The target is a DUF3168 domain-containing protein from Staphylococcus.

Target sequence: MQSAQFQLFNYIFKQVSALGVPVITMRDYHDDVPYPFVMIQSMTDDEHKATFDSYTGRPSATLHIWGLDDDRGAHDALYMQVHNILSDDIALDGYTLFNAQINTNVSDNDTTEQTLIHTTINVEYDAH

Starting nanobody, numbered sequentially along its chain: DVQLVESGGGLVQPGGSLRLSCAYSGSISSLFLVDWYRQAPGKERELVAGIEIDDGSGADSTNYADSVKGRFTISRDSAKNTVYLQMNSLKPEDTAVYYCNAFLISRGKLAYYWGQGTQVTVSS

This is the structural model for those sequences.
């Protein structure tokens, strides 16, 4: 049985890839990756062992959505799809993730001829 | 425009220590990842250690190749725009050119940038 954190990574990778956009890690970027794409950053688990043989943890993830400014509506639509995936309760092998707490930050770089839109999504779950 | 400059390499005896520095400069609007790679003669370049930059929460995340865990430590001094690799208990197998690599945005362009490398030689 793999850790909740590793299973969460695989779950997110599979669900977001099904949206039809590239999904990469921070070391897999290259010039040929088309915008928009999703990048999954390393994840942490703030594990707190409850008394007497139970697991409790707070699996988390950070995702980045990268897009071009030529269609901000499409970027927002992709964001909403990803947000919906992250908001659901998640059934893993030996864990249930619930009570998603999501924080989002959007920025763009206006010093280019072609502005990048960058959305950062942090999510943290309760687990049992 | 973006420059990464490694320093701190040299010749050291087995069991010794070195601290490598990667100083980054230029028009950087966001810095996401700084990695140390190494390449021994005739071998593929390999990831040694990485530090993922957390712009908003305060805690950077670090990772290490199995071959260096417990011996090498990556750290960052954001005030000096520098990432360090502290290398302890050096072995002849650590002999390589060490490269700094950064994933960042400069002038709206998302890309990896590489330094020129610094030679580390571990020999008695």
């Amino acid at each position: 049985m793999q850790s909740a954190q590793f299973q969460l990574f695989n779950y997110i990778f599979k669900q977001v890839s099904a949206l039809g956009v590239p999904v990469i890690t921070m070391r897999d970027y290259h010039d040929d990756v088309p915008y928009p794409f999703v990048m999954i950053q390393s994840m942490t688990d703030d594990e707190h062992k409850a008394t007497f043989d139970s697991y409790t943890g707070r699996p988390s993830a950070t995702l980045h959505i990268w897009g071009l400014d030529d269609d901000r509506g499409a970027h927002d639509a992709l964001y909403m799809q990803v947000h919906n995936i992250l908001s659901d309760d998640i059934a893993l092998d030996g864990y249930t993730l619930f009570n998603a707490q999501i924080n989002t930050n959007v920025s763009d770089n206006d010093t280019t001829e072609q502005t990048l839109i960058h959305t950062t999504i942090n999510v943290e779950y309760d687990a049992h | 425009d973006v420059q990464l400059v490694e320093s701190g390499g040299g010749l050291v005896q087995p069991g010794g220590s070195l601290r490598l520095s990667c100083a980054y400069s230029g028009s950087i609007s966001s810095l996401f990842l700084v990695d140390w790679y190494r390449q021994a003669p005739g071998k593929e370049r390999e990831l040694v250690a990485g530090i993922e930059i957390d712009d908003g929460s305060g805690a950077d995340s670090t990772n290490y190749a199995d071959s260096v865990k417990g011996r090498f430590t990556i750290s960052r001094d954001s005030a000096k725009n520098t990432v360090y690799l502290q290398m302890n208990s050096l072995k002849p197998e650590d002999t390589a050119v060490y490269y700094c690599n950064a994933f960042l945005i400069s002038r709206g362009k998302l890309a990896y940038y590489w330094g020129q490398g610094t030679q580390v030689t571990v020999s008695s």

All structures and binding effects here come from computation, not measurement.

The binder's G50 (CDR2) grazes target R27, and its A111 (CDR3) grazes target Y29. Is predicted binding weaker or stronger with G50A/A111G? Weaker, so the starting design remains the baseline. The pose shifts, and although binder F103 gains target M26, binder Y112 loses its packing on R27 and its hydrogen bonds to the target backbone at D28 and Y29. Either edit could be responsible.

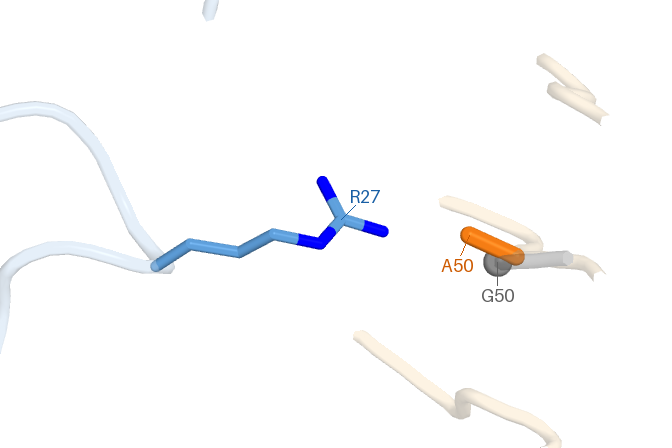
G50A beside target R27, with the old side chain gray, the new one orange and target residues blue. The close-ups each come from a single predicted structure, whose polar contacts are dashed; the text follows the consensus of the predictions, so the two can differ.

G56 in CDR2 has no steady contact, while Y112 in CDR3 packs against target R27 and Y29 and hydrogen-bonds to the backbone from M26 to Y29. Does G56A/Y112F bind more tightly than the baseline in the model? Yes, and both edits are kept. F112 retains the packing without the hydrogen bonds, and A56 brushes target T62, T120 and N122. Binder F32 gains target H64, and binder D54 gains Q41 and T62. The hydroxyl seems dispensable, but neither edit can be credited alone.

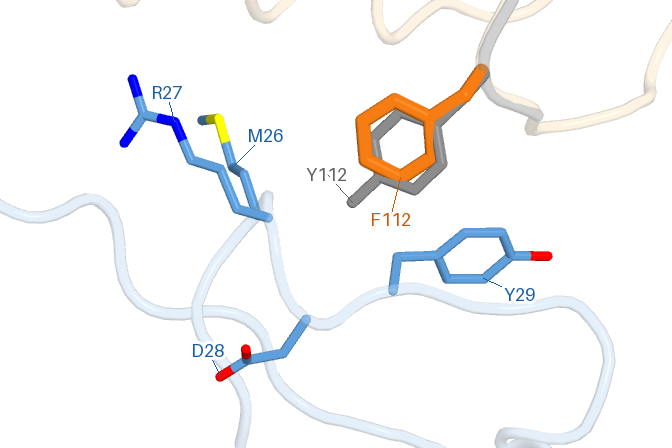
Y112F with target M26, R27, D28 and Y29.

D54 in CDR2 now rests against target Q41 and T62, hydrogen-bonding to the latter. Is D54N predicted to outperform the baseline? It is, and it becomes the new baseline. N54 keeps those contacts, and binder E52 adds packing on target S42. A neutral amide may cost less to bury than a carboxylate.

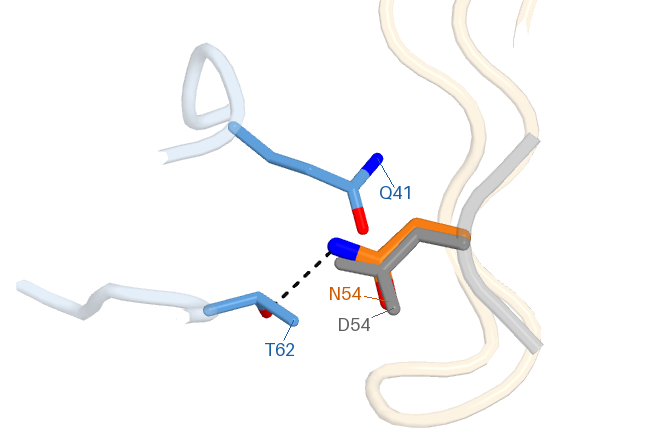
D54N with target Q41 and T62.

S29 in CDR1 hydrogen-bonds to target N109. Any predicted penalty from S29N? None, and no bonus either, so serine stays. N29 only skims N109, suggesting that the hydrogen bond contributes little.

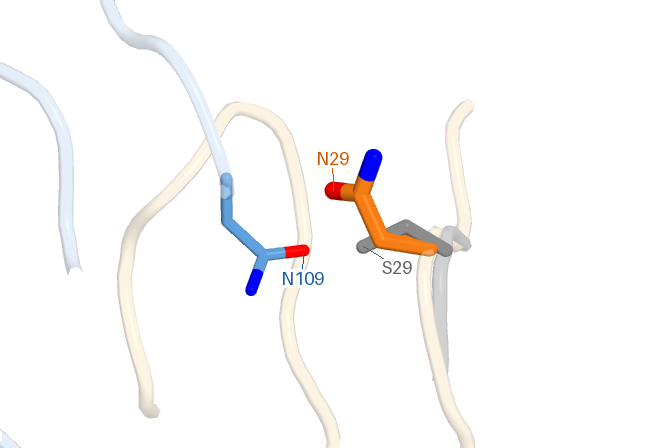
S29N with target N109.

F32 in CDR1 lies against target M26, H64, W66 and H118. Does F32L make the modelled association less stable? No, stability is about the same, and the baseline stands. L32 keeps only M26 and W66, while CDR2 trades some contacts for others, including a salt bridge from E52 to target R27. These gains may offset the loss of the ring.

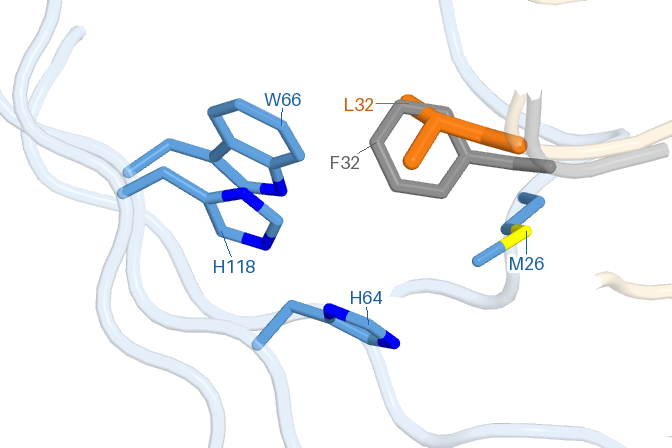
F32L with target M26, H64, W66 and H118.

F112 in CDR3 packs against target R27 and Y29. Weaker or stronger: the binder with F112A? Weaker, by prediction, so F112 stays. Alanine makes no lasting contact, and binder E52 loses target M26, though D35 gains packing on R27. A methyl group is probably too short to replace the ring.

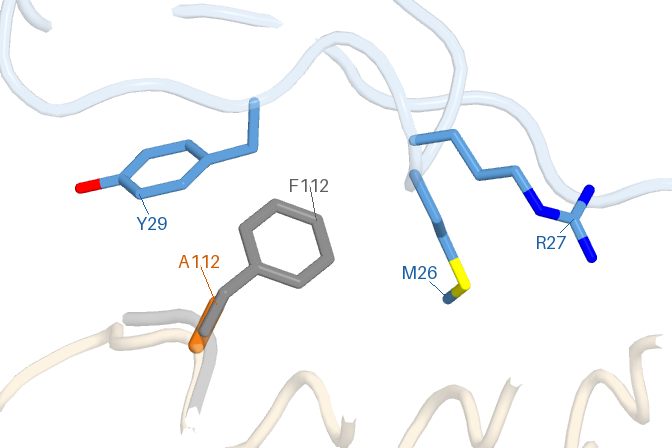
F112A with target M26, R27 and Y29.

L110 in CDR3 sits against target Y29 and W66. Is the L110I variant expected to bind more tightly? No, about as tightly, and leucine is retained. I110 keeps both partners and adds target F37. This aromatic patch appears to accept either aliphatic shape.

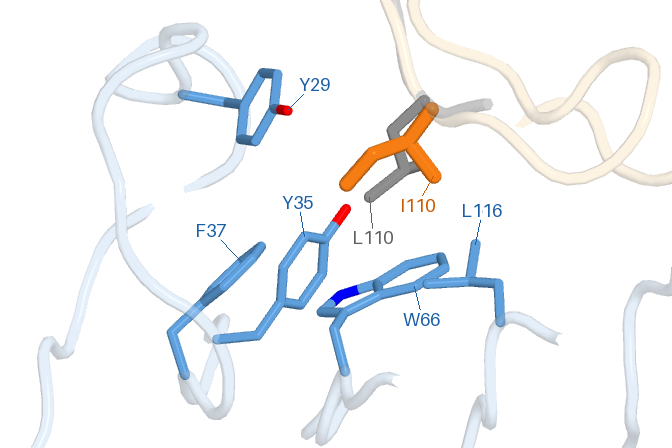
L110I with target Y29, Y35, F37, W66 and L116.

D35 in CDR1 forms a salt bridge with target R27, and S57 in CDR2 lightly touches target T62 and N122. Does D35T/S57G outperform the baseline in the prediction? No, it underperforms by a wide margin and is dropped. The variant cannot be placed reliably on the target, so its contacts are unknown. Losing the salt bridge is a plausible cause, though this step cannot separate the edits.

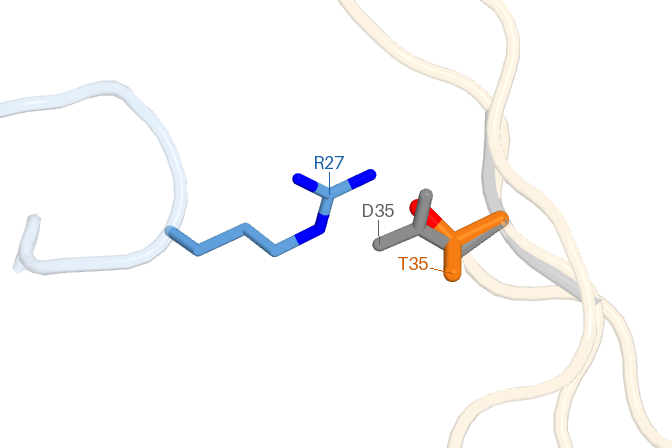
D35T with target R27, the variant laid onto the earlier design's pose.

The baseline still pairs its D35 with target R27. Any computed penalty from D35Q alone? Yes, a large one, so aspartate stays. Q35 makes only glancing contact with R27, and binder L33 and F112 both lose their packing on it. The negative charge likely holds the arginine in place for its other partners, something neither glutamine nor threonine can supply.

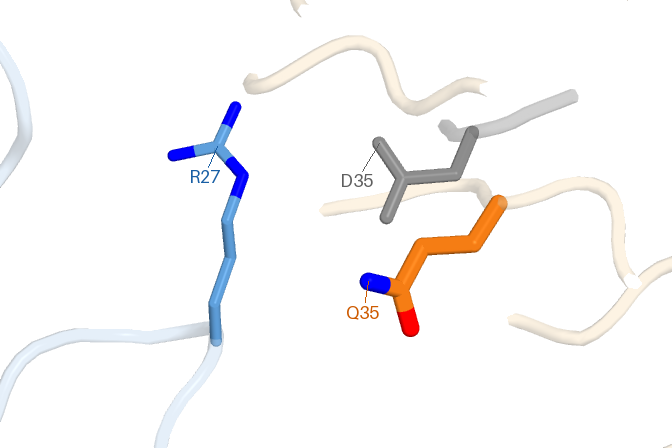
D35Q with target R27.

The binder's F112 ring spans target R27 and Y29. Does F112W make the predicted association less stable? Yes, and it is set aside. W112 keeps R27 but loses Y29. With alanine also falling short, the site seems best suited to a single six-membered ring.

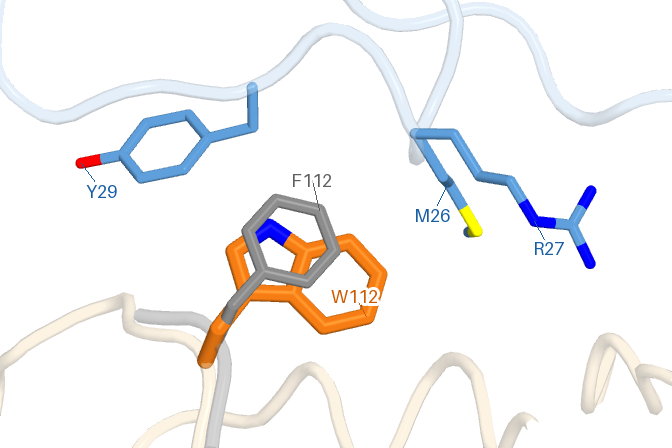
F112W with target M26, R27 and Y29.

I105 in CDR3 contacts target W66 and N109. Is modelled binding weaker or stronger with I105L? Stronger, and the edit joins the baseline. L105 has the same partners, so the contacts do not explain the gain. Branching farther from the backbone may let it settle better against the tryptophan.

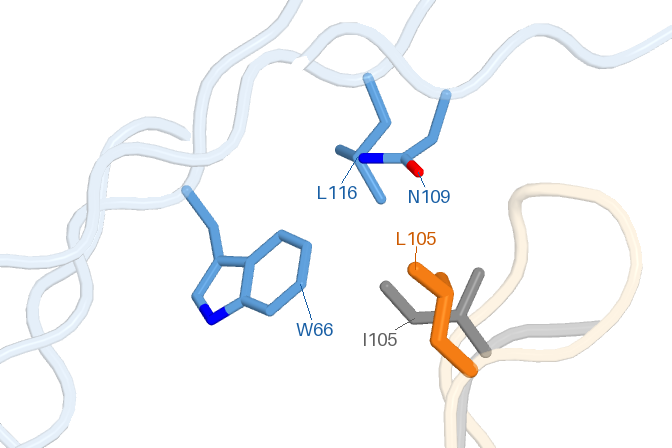
I105L with target W66, N109 and L116.

E52 in CDR2 packs against target M26 and S42 and hydrogen-bonds to both the side chain and backbone of S42. Is E52I predicted to bind more tightly than the baseline? No, far less tightly, so glutamate remains. I52 touches target Q41 and S42 but cannot make those hydrogen bonds. Binder I53 and N54 also lose theirs, to Q41 and T62 respectively, suggesting that E52 anchors the loop's polar network.

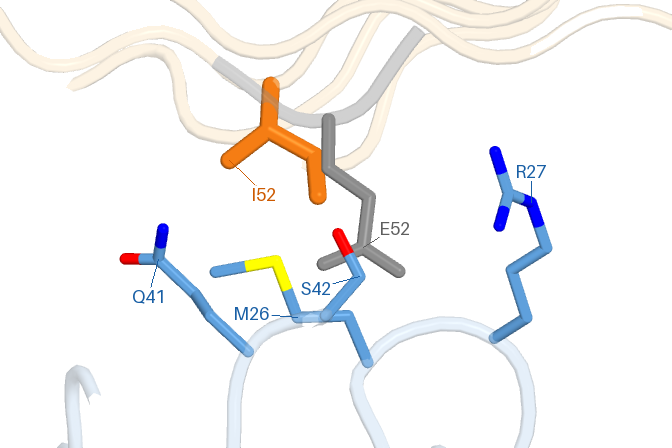
E52I with target M26, R27, Q41 and S42.

S57 in CDR2 just reaches target T62 and N122. Should we expect S57T to outperform the baseline? No, predicted performance is on par, and serine stays. T57 makes the same faint contacts, so its extra methyl probably finds little to pack against.

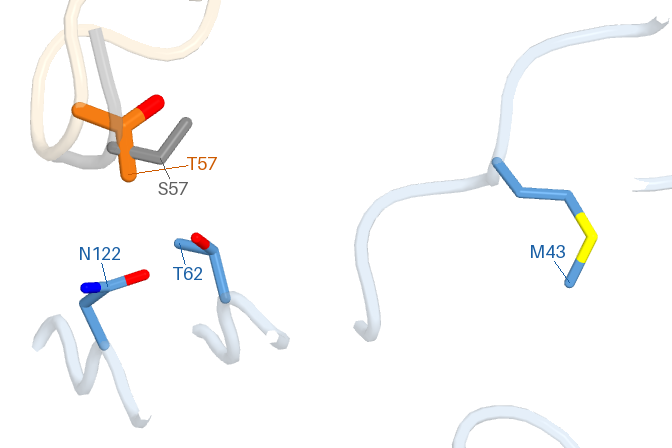
S57T with target M43, T62 and N122.

G50 in CDR2 lies at the edge of target R27. Any modelled penalty from G50N? Yes, and glycine is kept. N50 still only grazes R27, while in the binder's framework L47 loses its packing on that arginine and N63 its hydrogen bond to it. A side chain here may crowd the site, which would also fit the result for G50A/A111G.

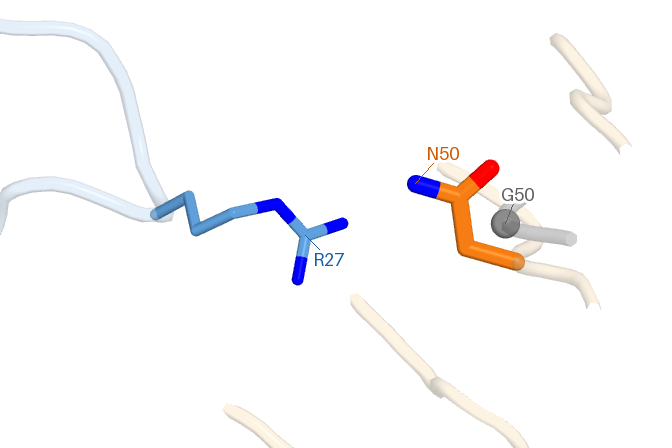
G50N with target R27.

In CDR3, F103 packs against target M26, Y29 and M39, and L110 against Y29 and W66. Does F103Y/L110R make the computed association less stable? Yes, much less, and the baseline is unchanged. Y103 merely brushes target H30, while R110 moves to target F37 and a hydrogen bond with Y35. Binder F32 loses H64 and H118, and L47 loses R27. Added polarity probably suits this hydrophobic surface poorly, but either edit could dominate.

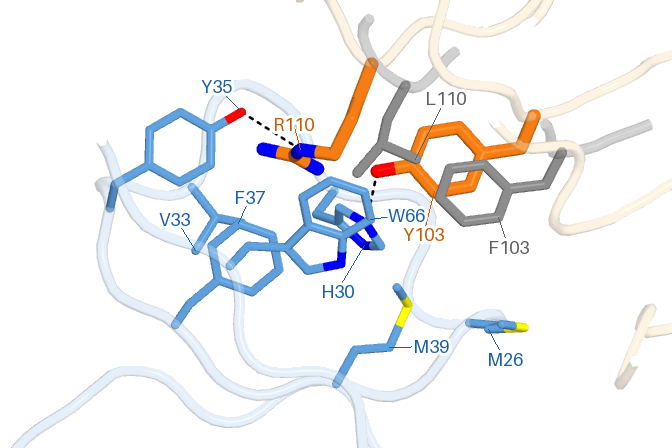
F103Y/L110R with target M26, H30, V33, Y35, F37, M39 and W66.

The best design overall carries D54N/G56A/I105L/Y112F. It is predicted to bind far better than the start, with a confidently modelled interface.

Its sequence: DVQLVESGGGLVQPGGSLRLSCAYSGSISSLFLVDWYRQAPGKERELVAGIEINDASGADSTNYADSVKGRFTISRDSAKNTVYLQMNSLKPEDTAVYYCNAFLLSRGKLAFYWGQGTQVTVSS

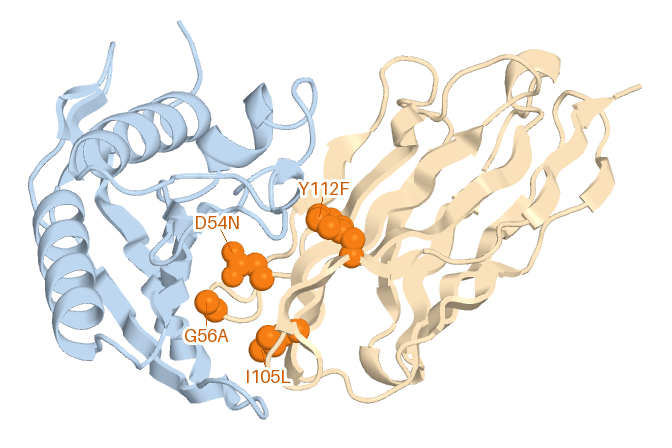
The final complex, with the target pale blue, the binder pale orange and side chains that differ from the start as orange spheres.

The predictions favor a binder that surrounds target R27: aspartate at binder position 35 for the salt bridge, L33, L47 and N63 alongside, and glycine at 50 to leave room. At binder position 112, phenylalanine spans target R27 and Y29, where alanine and tryptophan both do worse.

Target Q41, S42 and T62 appear to want hydrogen-bonding partners, with glutamate at binder position 52 and asparagine preferred over aspartate at 54. The surface formed by target M26, Y29, M39 and W66 favors hydrophobic binder residues: phenylalanine at 103, leucine at 105, leucine or isoleucine at 110, and phenylalanine or leucine at 32. Binder positions 29 and 57 tolerate the modest edits tried.

The predictions argue against removing the charge at binder position 35, placing a hydrophobic residue at 52, enlarging 50, or making 103 and 110 more polar together.